# Substitutions in a minibinder against a streptococcal DHH family phosphoesterase

Target sequence, possibly a single domain of the *Streptococcus* enzyme: DVALAESYAIVSAQGKIDIVKAWAIFVEQADGSYRVRMRSKEKVINGIAKRHDGGGHPLASGANSASLEENQTIYQELIAVCQGNENF

Starting minibinder, 90 residues: PRFIFAVLVMVFGDGGVVFFTFGKFEFPEDFFDEVKKDEKLKKKALKEANEIFDEFVEEVKEESDDPEDIKKAKKYAKKLKKLFKKALNQ

This is the structural model for those sequences.
């Protein structure tokens, strides 16, 4: 049955597991602030970047953080989006 | 005095979060038990994580022209790769 075989092939290709859903990299600047890069496999994250002096692509955005406290806010928001708890 | 302080947060499929600062790992216990038992998942996790650690070095290169910052970033990434691999093999 061609329809079943095509359905199985589609599910198999779409069923590849991404182990890491999202990540953020915080790099300290000379003035003590942080350049933030965020990546996502599926969930839209550029709303987080816009709230933190940045922006960019829905799945690949940059932000600027003034402090370690703001870094914590950013990655907590990233976690929440990936868990389906936030609209950004 | 200038230093590079890096935080890397990875969010995994079951909602597990790995938080890296100064070489420390915080792993969800349940998530890695399933990955550790499956060599294909372990290899995929290592590949994905190592690519992210390499991206960290590239981000430092974009933000600093200082060879010492880049050297520290490379050393840190190498340490993270070893620690992550060790965590998956325990």
């Amino acid at each position: 049955d061609v329809a079943l075989a095509e359905s199985y092939a589609i599910v198999s290709a779409q069923g590849k597991i991404d182990i890491v859903k999202a990540w953020a990299i915080f790099v300290e600047q000379a003035d003590g602030s942080y350049r933030v890069r965020m990546r996502s496999k599926e969930k839209v994250i550029n709303g987080i970047a816009k709230r933190h002096d940045g922006g960019g692509h829905p799945l690949a955005s940059g932000a600027n953080s003034a402090s370690l406290e703001e870094n914590q806010t950013i990655y907590q928001e990233l976690i929440a989006v990936c868990q389906g708890n936030e609209n950004f | 005095p200038r230093f590079i302080f890096a935080v890397l947060v990875m969010v995994f499929g079951d909602g597990g979060v790995v938080f890296f600062t100064f070489g420390k790992f915080e792993f969800p216990e349940d998530f890695f038990d399933e990955v550790k038992k499956d060599e294909k998942l372990k290899k995929k996790a290592l590949k994905e994580a190592n690519e992210i650690f390499d991206e960290f070095v590239e981000e430092v290169k974009e933000e600093s022209d200082d060879p010492e910052d880049i050297k520290k970033a490379k050393k840190y990434a190498k340490k993270l790769k070893k620690l992550f691999k060790k965590a998956l093999n325990q």

All structures and binding effects described here are computed, and none has been measured.

The site centers on a target strand running from Val20 to Gln29. The binder's first strand pairs with it through backbone hydrogen bonds, and both of the binder's first two strands rest side chains against the target helix bearing Tyr75 and Ile79. The binder's second helix stretches from the target loop at Ile17, Asp18 and Ile19, across nonpolar Trp23, Ile25 and Val27, to Arg35 and Arg37. Each mutant is made from, and compared with, the best design so far, called the incumbent.

## The paired strand and the helix beside it

The first mutant changes binder Phe3 to Leu and Leu8 to Ile. Phe3 only grazes target Glu28, and Leu8 lightly brushes target Trp23, Ala24 and Ile25. The ranking is essentially unchanged, so the starting design remains the incumbent. Both new side chains make only marginal contact, which may explain why these nonpolar exchanges matter little.

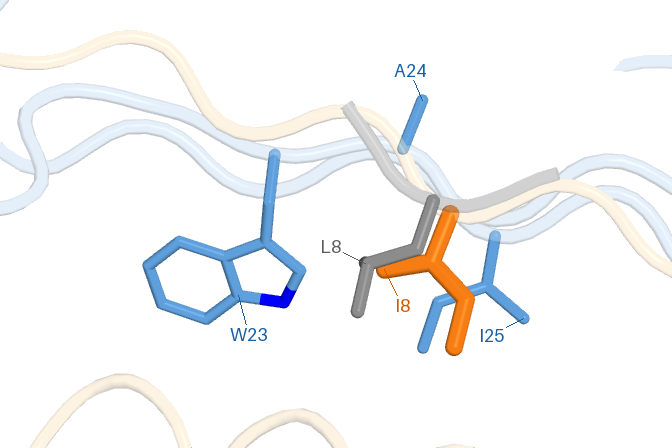
Binder Leu8 to Ile, with the old side chain gray, the new one orange, and target Trp23, Ala24 and Ile25 blue. Only one of the repeated predictions is pictured each time, with dashes for its possible hydrogen bonds; the text counts only contacts that most of the models share.

Binder Phe3 to Met is next paired with Glu63 to Arg. Whereas Phe3 is peripheral, Glu63 forms a salt bridge with target Arg35, hydrogen-bonds to Gln29 and lies against Val27. This mutant ranks worse and has no reliable bound pose. Reversing the charge beside Arg35 plausibly turns attraction into repulsion, although Met3 may contribute.

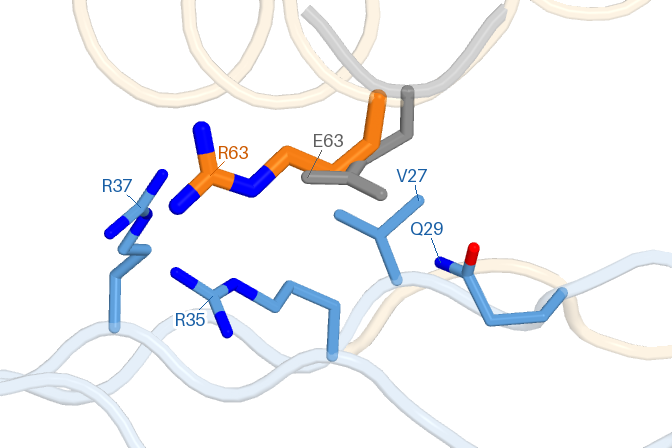
Binder Glu63 to Arg, overlaid on the earlier pose beside target Val27, Gln29, Arg35 and Arg37.

Binder Phe12 to Tyr and Ile52 to Phe alter two residues that meet target Val20, with Phe12 also touching Ile19 and Ile52 also touching Trp23. The calculation strongly disfavors the pair and cannot place the binder with confidence. This nonpolar patch may lack room for an added hydroxyl, a larger ring, or both.

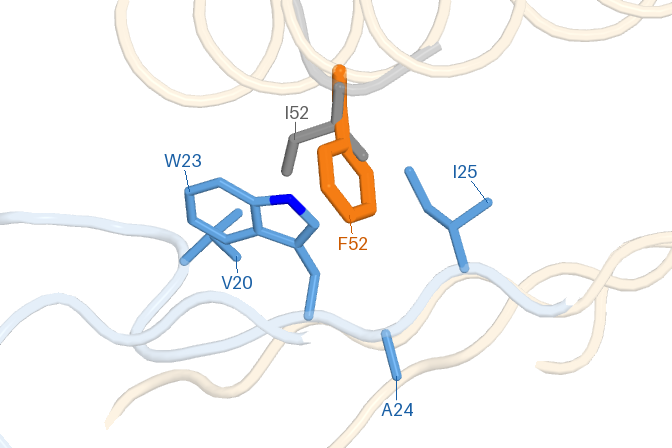
Binder Ile52 to Phe, overlaid on the earlier pose near target Val20, Trp23 and Ile25.

## The Ile19 loop and contacts along the strand

Another mutant takes binder Gly13 to Met and Glu48 to Thr. The Gly13 backbone hydrogen-bonds to target Ile19 and Lys21, while Glu48 bonds to the backbone of Ile19 and Val20 despite the nearby negative charge of Asp18. It ranks far worse, with no dependable pose. Threonine is probably too short to reproduce the glutamate's hydrogen bonds, and methionine may crowd the loop.

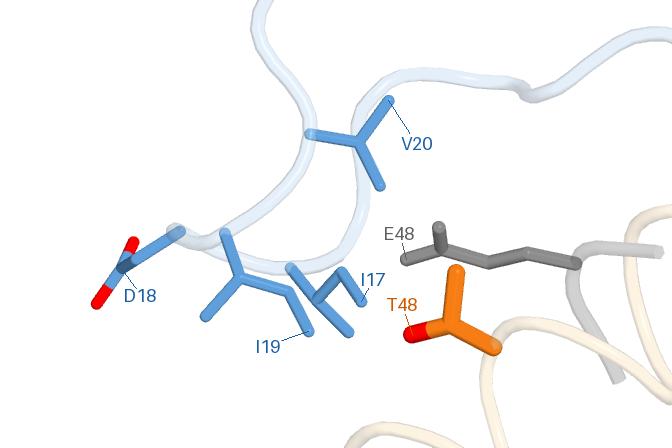
Binder Glu48 to Thr beside target Ile17, Asp18, Ile19 and Val20.

In the binder's second helix, Lys44 to Asn accompanies Glu59 to Trp. Lys44 lies along the target loop and hydrogen-bonds to the Ile17 backbone, and Glu59 touches target Ile25 and pairs with Arg37. The combination is disfavored. The binder shifts, with Trp59 spreading over target Ile25, Val27 and Arg35 through Arg37, while Asn44 scarcely reaches Ile19. Binder Glu48 gains a salt bridge to target Lys41 but loses its hydrogen bond to Ile19. The added surface apparently fails to repay the lost polar contacts.

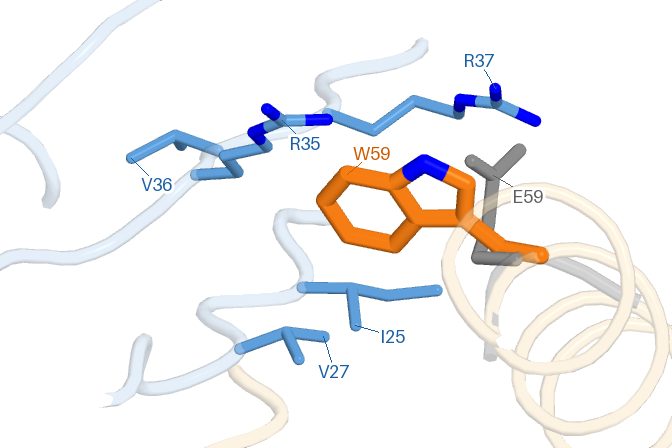
Binder Glu59 to Trp, with the old binder overlaid on the new pose near target Ile25, Val27, Arg35 and Arg37.

Binder Val7 to Ile comes with Glu48 to Ala. Val7 contacts target Phe26 through both backbone pairing and packing, and Glu48 holds the target backbone at Ile19 and Val20. The mutant ranks below the incumbent, and its placement is uncertain. Alanine cannot form side-chain hydrogen bonds, which seems a likelier cause than the modest enlargement at position 7.

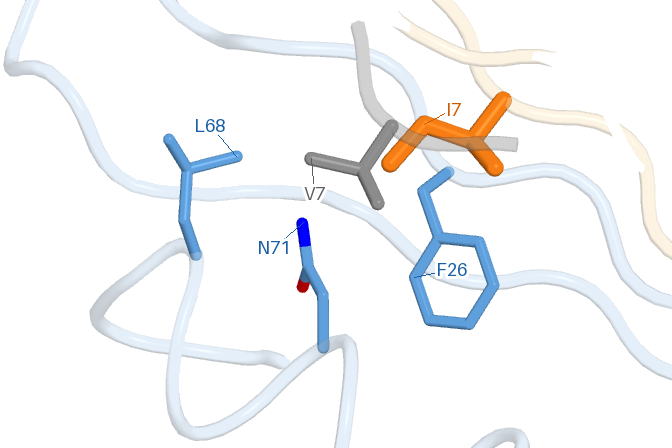
Binder Val7 to Ile near target Phe26, Leu68 and Asn71.

Three binder substitutions follow together: Leu8 to Ile, Gly13 to Pro and Gly15 to Asn. Leu8 skims the target strand, Gly13 hydrogen-bonds to target Ile19 and Lys21, and Gly15 just reaches Gln83. This mutant ranks better and becomes the incumbent. Ile8 now rests on target Ile25, Pro13 on Ile19 and Lys21, and Asn15 on Gln83. Closer packing and the replacement of flexible glycines may outweigh the lost hydrogen bonds, though no single substitution can be credited.

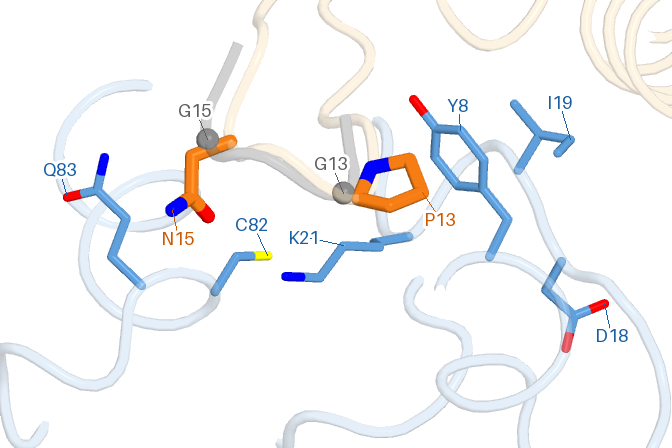
Binder Gly13 to Pro and Gly15 to Asn with target Ile19, Lys21, Cys82 and Gln83.

Binder Pro13 to Tyr and Glu48 to Val then replace the proline lying against target Ile19 and Lys21 and the glutamate bonded to the adjacent target backbone. The result ranks far worse, and no trustworthy pose emerges. Valine offers no side-chain hydrogen bonds, and tyrosine, like methionine before it, may be too large for position 13.

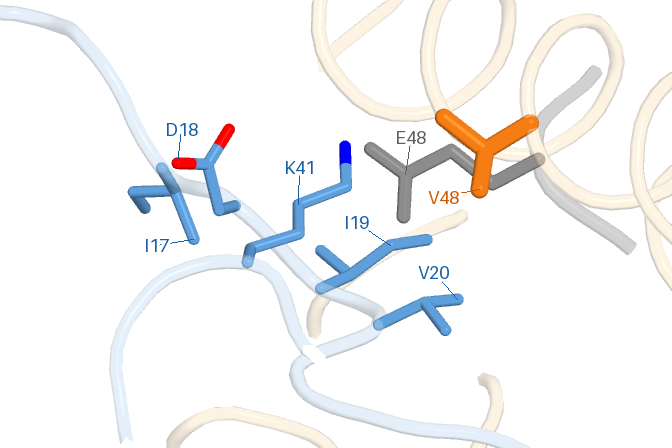
Binder Glu48 to Val among target Asp18, Ile19, Val20 and Lys41.

## The strands and their flanking surfaces

The next mutant changes binder Val7 to Lys and Phe22 to Pro. Val7 pairs with target Phe26, while Phe22 sits in a loop without persistent target contact. The calculation favors it, and both substitutions are carried forward. Lys7 keeps the Phe26 contacts and also reaches target Tyr75, probably because its long aliphatic stem can lie against aromatic rings. Pro22 makes no steady contact, so any contribution from it is presumably indirect.

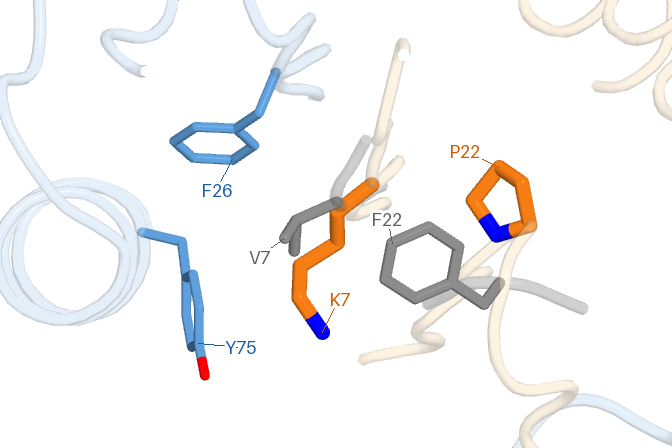
Binder Val7 to Lys and Phe22 to Pro, shown with target Phe26 and Tyr75.

Binder Phe5 to Leu is combined with Leu41 to Phe. Phe5 pairs its backbone with target Glu28 and touches Leu68, and Leu41, in the second helix, touches target Ser12. The mutant ranks far better and takes over as the incumbent. In a shifted pose, Leu5 makes little contact, but binder Ile4 now pairs with target Glu28 and binder Ala6 with target Phe26. Phe41 settles against target Ile19. Improved strand pairing and added cover for the loop could each explain the gain, despite some lost packing at target Val20, Lys21 and Val27.

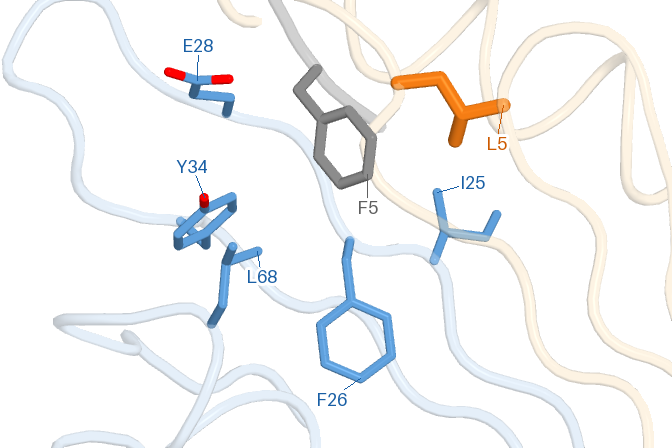
Binder Phe5 to Leu near target Phe26, Glu28, Tyr34 and Leu68.

Binder Ile8 to Lys and Glu62 to Leu affect a nonpolar contact with target Ile25 and a salt bridge with target Arg37, respectively. This pair is heavily disfavored, leaving the binding mode unresolved. A charge placed against Ile25 and the removal of a partner for Arg37 are both plausible costs.

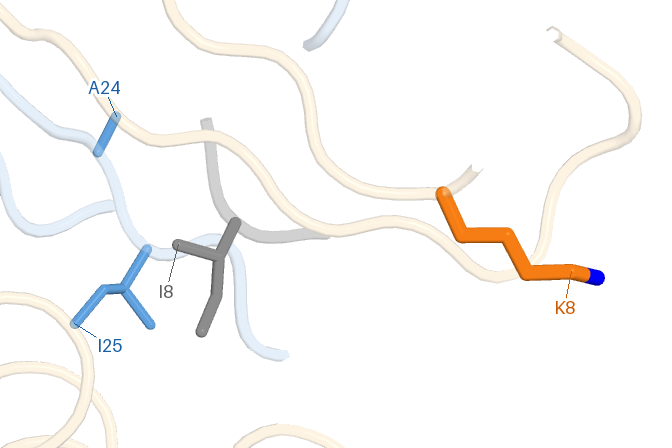
Binder Ile8 to Lys, overlaid on the earlier pose beside target Ala24 and Ile25.

Binder Pro1 to Gln is tested with Glu59 to Asp. Pro1 brushes target Gln29 and Ala30, and Glu59 at this stage simply rests against target Arg37. The mutant ranks level with the incumbent and is not adopted. Gln1 stays peripheral and Asp59 still meets Arg37, suggesting that a shorter acid serves about as well here.

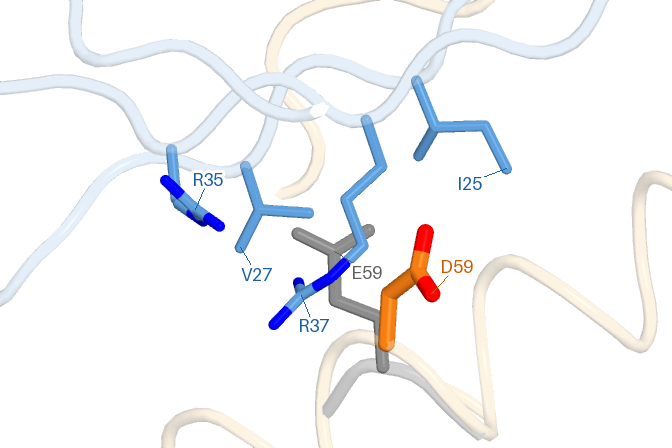
Binder Glu59 to Asp with target Ile25, Val27, Arg35 and Arg37.

Binder Pro1 to Ser and Val17 to Pro alter the same loosely engaged terminus and a second-strand residue touching target Ile79. The pair ranks better and is kept. Ser1 has no lasting contact, while Pro17 stays on Ile79 and is joined there by binder Val9 and Phe19. Binder Pro13 also regains target Lys21, although binder Ile52 leaves Val20. The strands may now sit more snugly on the target helix, but the two substitutions are not tested separately.

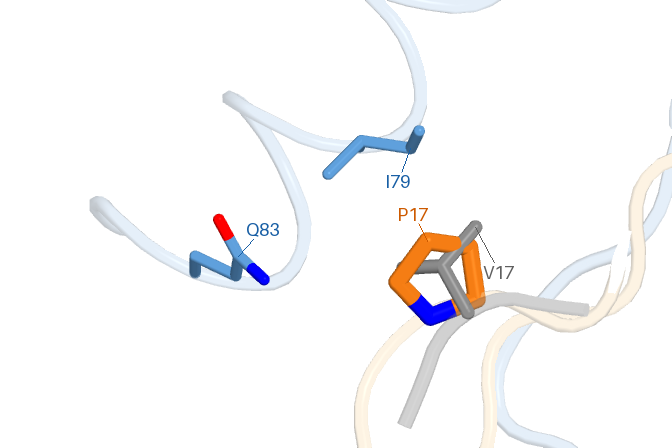
Binder Val17 to Pro beside target Ile79 and Gln83.

## The nonpolar center of the interface

Along the binder's second helix, one mutant combines Ala45 to Gly, Ile52 to Lys and Glu62 to Leu. Ala45 grazes target Ile19, Ile52 nestles among Ile17, Trp23 and Ile25, and Glu62 pairs with Arg37. It ranks far below the incumbent and yields no reliable pose. Glycine may loosen the helix, lysine would bring charge into a nonpolar cluster, and leucine cannot keep the salt bridge.

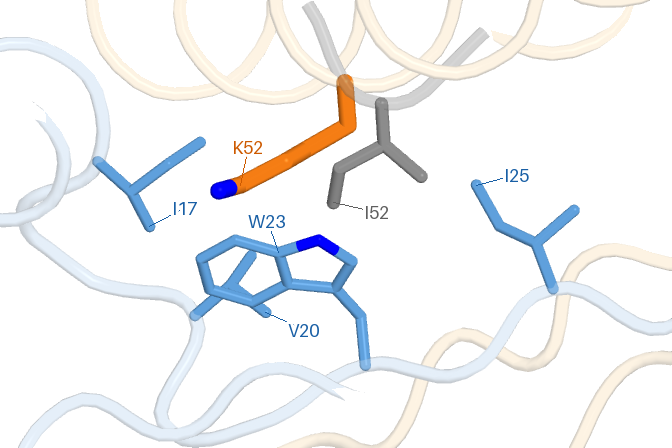
Binder Ile52 to Lys, overlaid on the earlier pose among target Ile17, Val20, Trp23 and Ile25.

In the binder's first strand, Ala6 to Met accompanies Val9 to Trp. Ala6 pairs with target Phe26 and touches Tyr34, while Val9 pairs with target Ala24 and touches Tyr75 and Ile79. The calculation disfavors this mutant by a wide margin and finds no convincing placement. Larger side chains in these spaces could push the paired backbones apart.

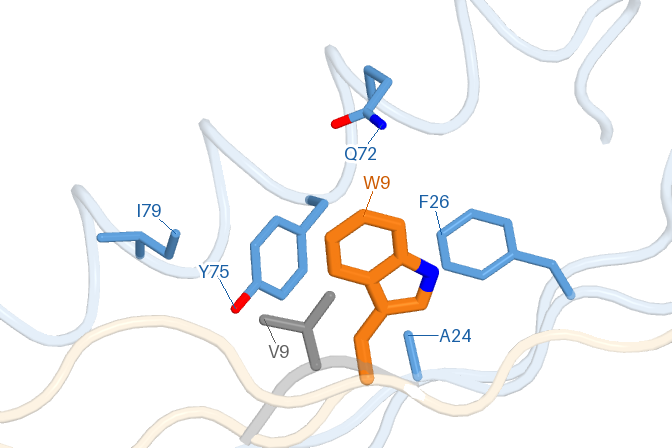
Binder Val9 to Trp near target Ala24, Phe26, Tyr75 and Ile79.

Binder Ile8 to Tyr and Ala45 to Met replace a residue resting on target Ile25 and one just reaching target Ile19. The mutant ranks far worse, again without a dependable pose. Crowding at either position is possible, but there are no modelled contacts to confirm it.

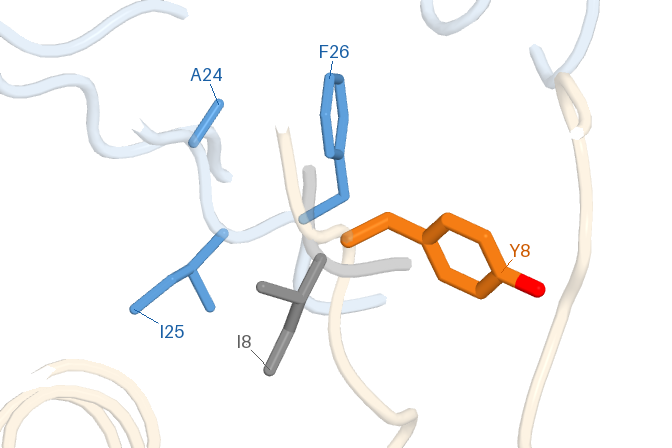
Binder Ile8 to Tyr, overlaid on the earlier pose beside target Ala24, Ile25 and Phe26.

## The interface as a whole

The best design carries Pro1 to Ser, Phe5 to Leu, Val7 to Lys, Leu8 to Ile, Gly13 to Pro, Gly15 to Asn, Val17 to Pro, Phe22 to Pro and Leu41 to Phe. It ranks far better than the start, and its interface is predicted with confidence.

Final sequence: SRFILAKIVMVFPDNGPVFFTPGKFEFPEDFFDEVKKDEKFKKKALKEANEIFDEFVEEVKEESDDPEDIKKAKKYAKKLKKLFKKALNQ

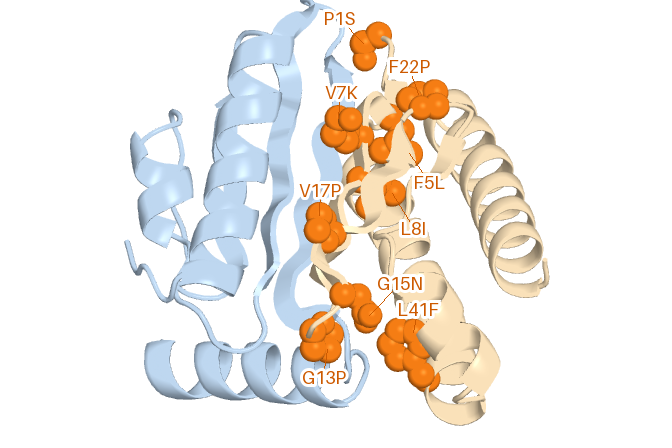
The final complex, with the target pale blue, the binder pale orange and side chains that differ from the start as orange spheres.

The predictions favor a binder strand that pairs with the target from Lys21 to Glu28, here through binder positions 4, 6, 7, 9 and 11. Because substitutions come in groups, individual preferences are inferences. Compact nonpolar side chains appear to suit binder positions 6, 8 and 9, with leucine at 5 and a lysine at 7 that reaches target Tyr75. Binder Val9, Pro17 and Phe19 together cover target Ile79.

At the target's Ile19 loop, the favored arrangement combines packing by binder Phe12, Pro13 and Phe41 with polar contacts from Lys44 and Glu48. Further along the binder helix, nonpolar Ile52 and Phe56 cover target Ile25, Glu55 hydrogen-bonds to target Trp23, and acids at 59, 62 and 63 face target Arg37 and Arg35.

The predictions disfavor mutants that remove binder Glu48, despite its proximity to target Asp18, or that give up the acids facing the arginines. They also argue against lysine at binder positions 8 and 52, and against bulky replacements at 6, 8, 9, 13 and 52.